# Mutations in an antibody Fv modelled against a bacterial cytoplasmic protein

The surface covered by the antibody was a loop of a bacterial cytoplasmic protein, with the edges of nearby helices. The loop offered two tyrosines, a lysine, a leucine and two glycines that left its backbone accessible.

Target sequence: MEDLVPDPRYLLRLAKTTMPYGKYLGTLLVDLPEPYLVWMRQKGFPAGELGAMLQCIYEVKVNGLEYLFDPLRRR

Starting heavy and light variable domains: VH: QVQLPESGPRLVKPSETLSLTCSVSGESISSSNDIWTWIRQHPGKGLEWIGNIRYTGRTHYSPSLKTRLTISIDTSKNQFYLRLNSATAADTAVYYCARNRTPDDDPAGKAIYMDVWGQGTTVTVSS VL: DIVMTQSPLSLPVTPGEPASISCRSSQSLQYEEGLLFLDWYLQKPGQSPQLLIYLASKRASGVPDRFSGSGSGTYFTLKISRVEAEDVGVYYCMQNRRLPLTFGQGTKVEIK

Every structure and binding outcome here came from computation, with nothing measured experimentally. Numbering is sequential along each chain; antibody residues are marked heavy or light, and the rest belong to the target. Each round mutated the incumbent, the best design up to that point.

1. Heavy K110->Y changed a CDR-H3 residue that lay against Y21 and shared a backbone hydrogen bond with G22. The mutation was predicted to be deleterious and was dropped. The complex could not be modelled reliably, so no contacts explained the loss.

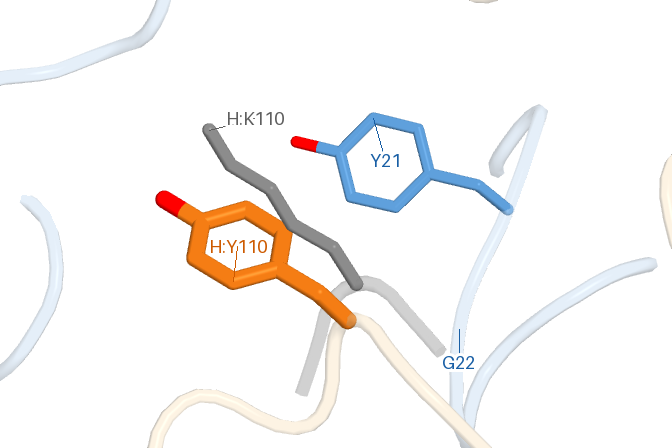
Heavy K110->Y beside Y21 and G22, with the old side chain gray, the new one orange and target residues blue. The close-ups each come from a single predicted structure, whose polar contacts are dashed; the text follows the consensus of the predictions, so the two can differ.

2. Heavy N100->R + heavy I112->A altered two CDR-H3 positions: the asparagine had no consistent target contact, while the isoleucine rested on G22 and K23. The predicted effect was neutral, and the starting design stayed. The arginine grazed G22 and L25, and the alanine kept the isoleucine's contacts, suggesting that they needed little side-chain bulk.

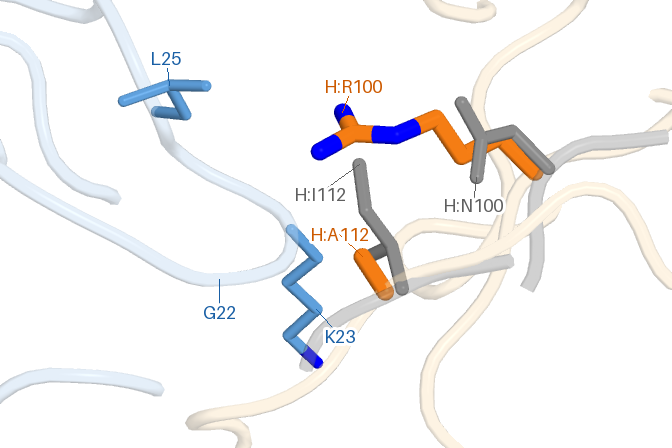
Heavy N100->R + heavy I112->A with G22, K23 and L25.

3. Heavy N33->D + heavy N100->R paired the same arginine with an acid in CDR-H1. Of the two asparagines, only heavy N33 had engaged the target, through a hydrogen bond to K23. This pair was predicted to be deleterious. Aspartate can attract a lysine, but no dependable structure emerged to show whether it did.

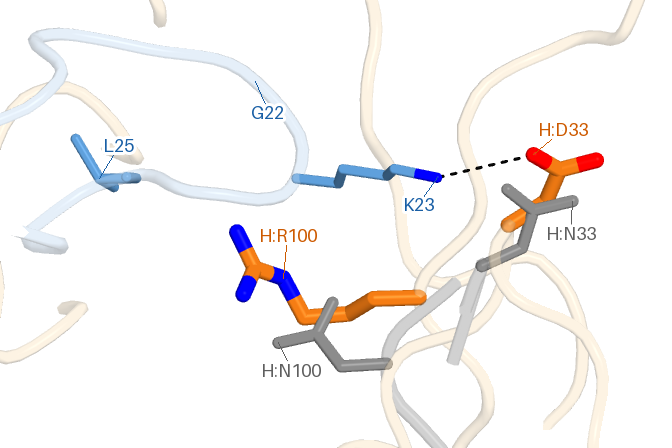
Heavy N33->D + heavy N100->R with G22, K23 and L25.

4. Heavy N33->T + light R98->E replaced that hydrogen-bond partner of K23 and reversed the charge of a CDR-L3 residue that skimmed L25. The prediction was deleterious. The antibody's placement became uncertain, and the cost could not be assigned to either mutation.

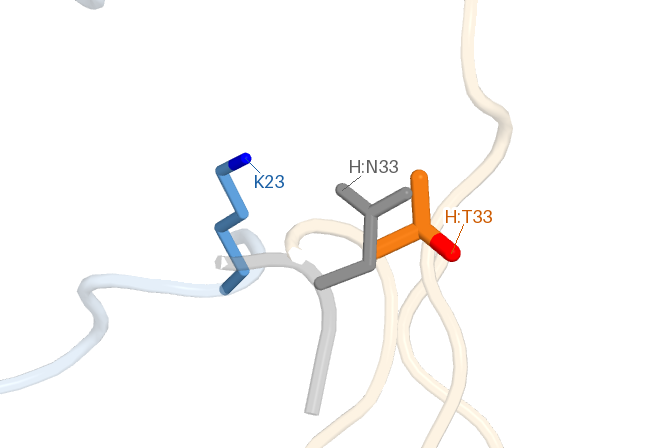
Heavy N33->T beside K23.

5. Heavy N100->R alone put a long, positive side chain where asparagine had made no lasting contact. It was predicted to be deleterious, with no trustworthy arrangement of the complex. Comparison with round 2 implied that heavy I112->A had offset this cost, perhaps by making room for the arginine.

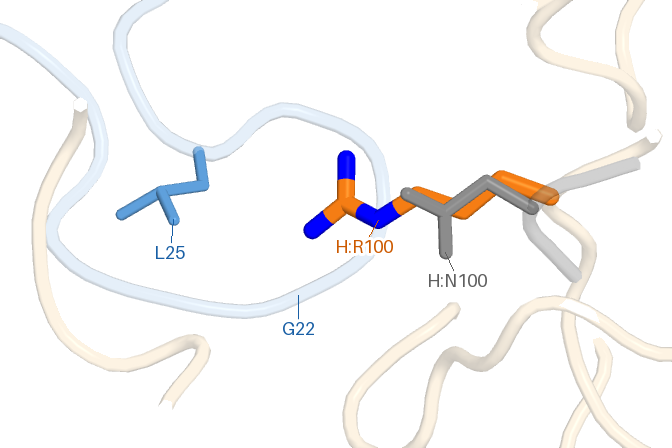
Heavy N100->R near G22 and L25.

6. Heavy N100->R + light F37->Y combined the arginine with an added hydroxyl on a CDR-L1 ring that had leaned on Y21. Together they were predicted to be beneficial, and both entered the incumbent. Light Y37 reached G22 as well as Y21, while heavy R100 brushed G22 and L25. Heavy I35 lost its contact with K23, and heavy K110 its backbone bond to G22. Since the arginine alone had been unfavorable, the tyrosine made the difference in this pairing, possibly by seating the target loop more fully against the light chain.

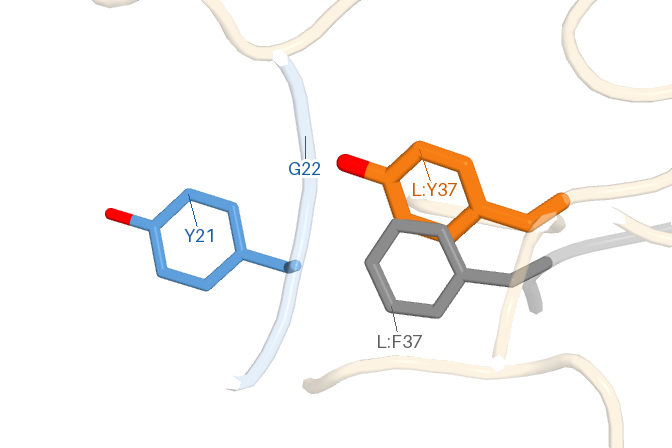
Light F37->Y beside Y21 and G22.

7. Heavy R100->T + light Y31->R shortened the residue near G22 and L25 and replaced a CDR-L1 ring covering P20 and Y21. A strongly deleterious effect was predicted, and no reliable complex remained. Losing an aromatic face against proline and tyrosine was a plausible cause, although the heavy-chain change may have contributed.

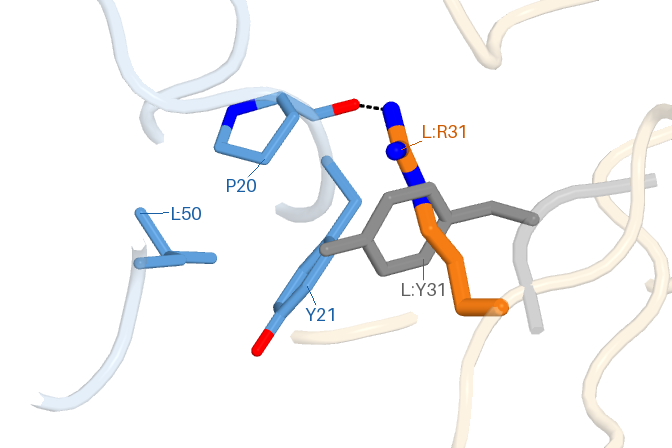
Light Y31->R with P20, Y21 and L50.

8. Heavy R54->L + light Y31->V introduced two branched hydrophobic residues. The CDR-H2 arginine had bonded to the K23 backbone and lain along Y24, and the tyrosine had covered P20 and Y21. The combination was predicted to be deleterious and left the binding geometry unresolved. Leucine's side chain cannot hydrogen-bond and valine offers less surface than a ring, so either could have been responsible.

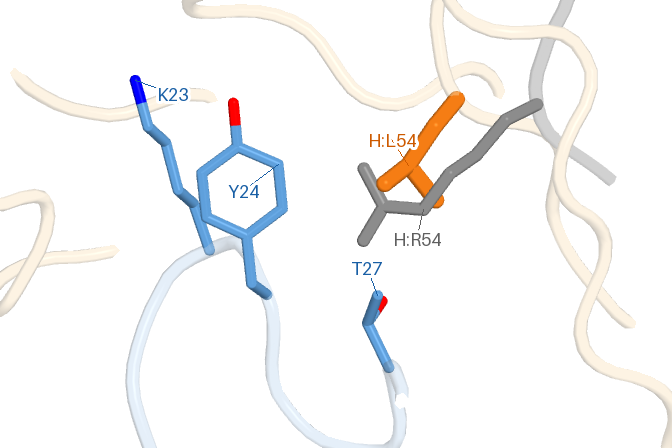
Heavy R54->L with K23, Y24 and T27.

9. Heavy N33->D + heavy I112->A revisited the asparagine bonded to K23 and the isoleucine resting on G22 and K23. Predicted to be beneficial, both mutations were carried forward. Heavy D33 bonded to K23 through its backbone and met Y24 with both packing and a hydrogen bond, while heavy A112 kept the old contacts. Heavy R100 now hydrogen-bonded to the G22 and K23 backbones, and heavy I35 regained K23. In exchange, heavy R54 lost its bond to K23, heavy P107 its packing against W39, and heavy A108 its bond to Y36. The alanine may have let heavy R100 settle against the loop, in line with rounds 2 and 5, but neither mutation was isolated here.

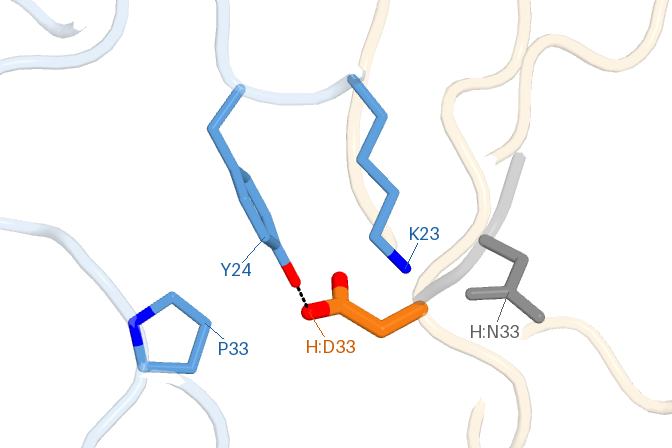
Heavy N33->D with K23, Y24 and P33.

10. Heavy A111->R enlarged a CDR-H3 residue in glancing contact with G22 and K23. It was predicted to be strongly deleterious. Without a credible model of the complex, crowding and repulsion from K23 or heavy R100 were only possible explanations.

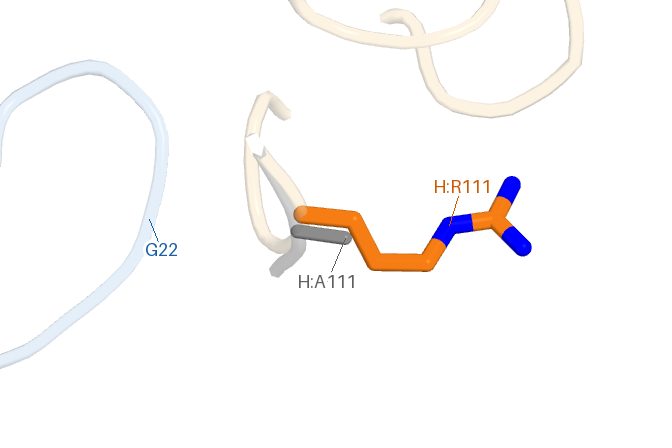
Heavy A111->R beside G22.

11. Heavy H60->N + heavy A108->S changed a CDR-H2 histidine that sat on G26 and bonded to its backbone, plus an alanine that just reached W39. The pair came out as strongly deleterious in the prediction, with no settled binding position. Asparagine may have been a poor substitute for a flat ring against glycine, though the serine's share was unknown.

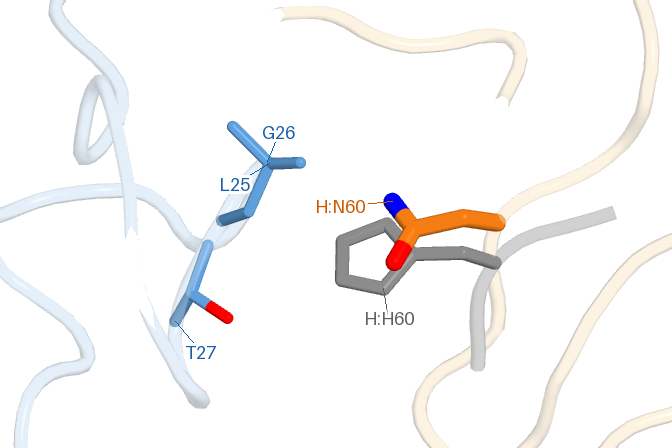
Heavy H60->N with L25, G26 and T27.

12. Heavy D33->Y + light L101->F put rings in place of the aspartate engaging K23 and Y24 and a CDR-L3 leucine at the edge of L25. The result was predicted to be deleterious. Light F101 pressed more closely on L25, and the heavy S32 backbone gained a bond to Y24. However, heavy Y33 kept only the backbone bond to K23, and heavy R100 lost its own bond to that residue. The added packing apparently did not repay the disturbed polar contacts.

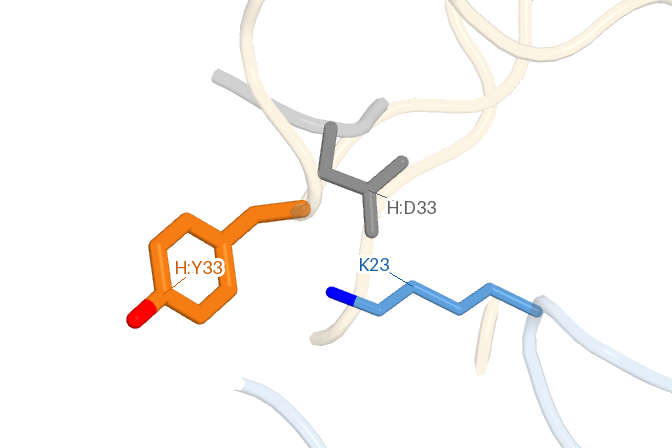
Heavy D33->Y beside K23, with the old binder laid onto the new pose.

13. Heavy K110->Y was tried again, on an incumbent whose lysine touched Y21 and once more shared a backbone bond with G22. This time it was predicted to be neutral, and it was not kept. Tyrosine preserved both contacts, though heavy R100 lost its bond to K23. The ring helped in neither background, perhaps because this position worked largely through its backbone.

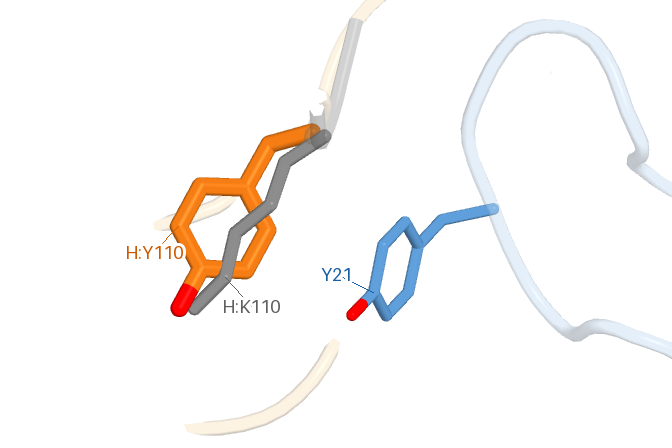
Heavy K110->Y beside Y21.

14. Heavy R54->N shortened and neutralized a side chain that by now only lay against Y24. The mutation was predicted to be strongly beneficial and joined the incumbent. Asparagine retained the Y24 contact, heavy I35 also reached that ring, the heavy S32 backbone bonded to Y24, and heavy Y55 met P33. Heavy D33 gave up its Y24 contacts. A compact polar residue probably allowed CDR-H1 and CDR-H2 to close around this patch. The leucine of round 8 was no direct comparison, since it came with a second mutation while the arginine still bonded to K23.

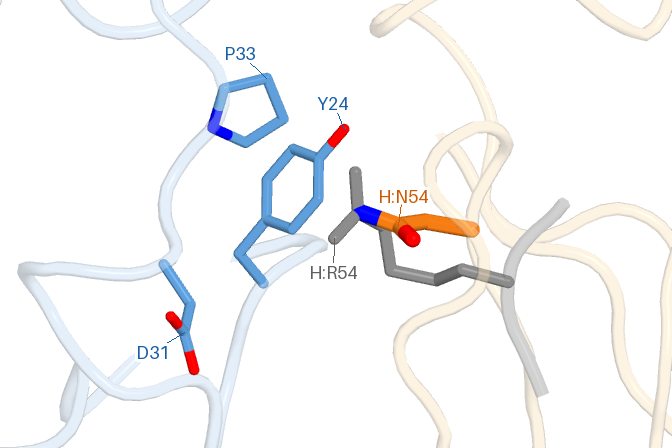
Heavy R54->N with Y24, D31 and P33.

15. Heavy A108->G removed the methyl group from a residue whose backbone now bonded to K43. The change was predicted to be neutral, so alanine stayed. Glycine lost that bond and only grazed W39, suggesting that this peripheral contact contributed little.

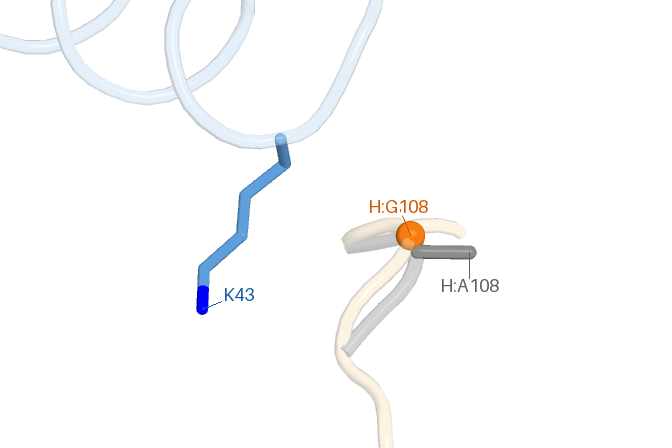
Heavy A108->G near K43.

The best design was the incumbent from round 14, carrying heavy N33->D + heavy R54->N + heavy N100->R + heavy I112->A + light F37->Y. It was predicted to be far better than the start, and its interface was modelled with confidence.

Final sequences: VH: QVQLPESGPRLVKPSETLSLTCSVSGESISSSDDIWTWIRQHPGKGLEWIGNINYTGRTHYSPSLKTRLTISIDTSKNQFYLRLNSATAADTAVYYCARRRTPDDDPAGKAAYMDVWGQGTTVTVSS VL: DIVMTQSPLSLPVTPGEPASISCRSSQSLQYEEGLLYLDWYLQKPGQSPQLLIYLASKRASGVPDRFSGSGSGTYFTLKISRVEAEDVGVYYCMQNRRLPLTFGQGTKVEIK

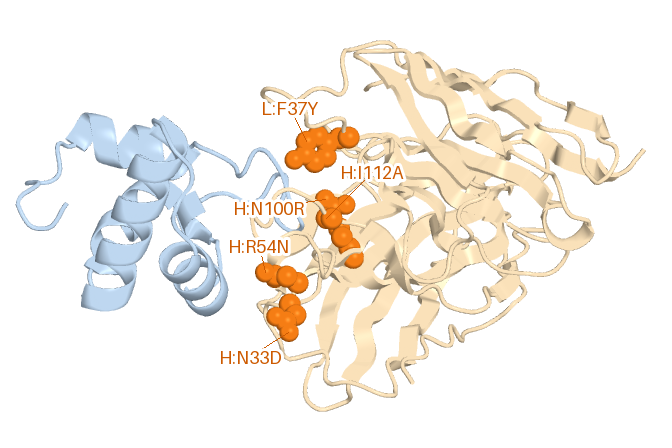
The whole final complex, with the target pale blue, the binder pale orange and side chains that differ from the start as orange spheres.

The predictions favored a binder that gripped the backbone of the P20 to G26 loop. Hydrogen bonds ran from light R97 to P20, heavy R100 to G22 and K23, and heavy H60 to G26, supported by the backbones of heavy S32, D33 and K110. Tyrosines at light 31 and 37 suited the P20 and Y21 patch, and light L99 gave L25 a hydrophobic partner. Around Y24, the preference was for a short polar residue at heavy 54 alongside heavy I35, with heavy Y55 against P33 and heavy R58 in a salt bridge with D31.

Arginine at heavy 100 was favored only in company, first with light Y37 and then also with a small residue at heavy 112 and aspartate at heavy 33. The predictions argued against arginine at heavy 111 and gave no reason to put tyrosine at heavy 110. On the weaker evidence of paired mutations, they also disfavored adding a ring at heavy 33 or removing those of light Y31 and heavy H60.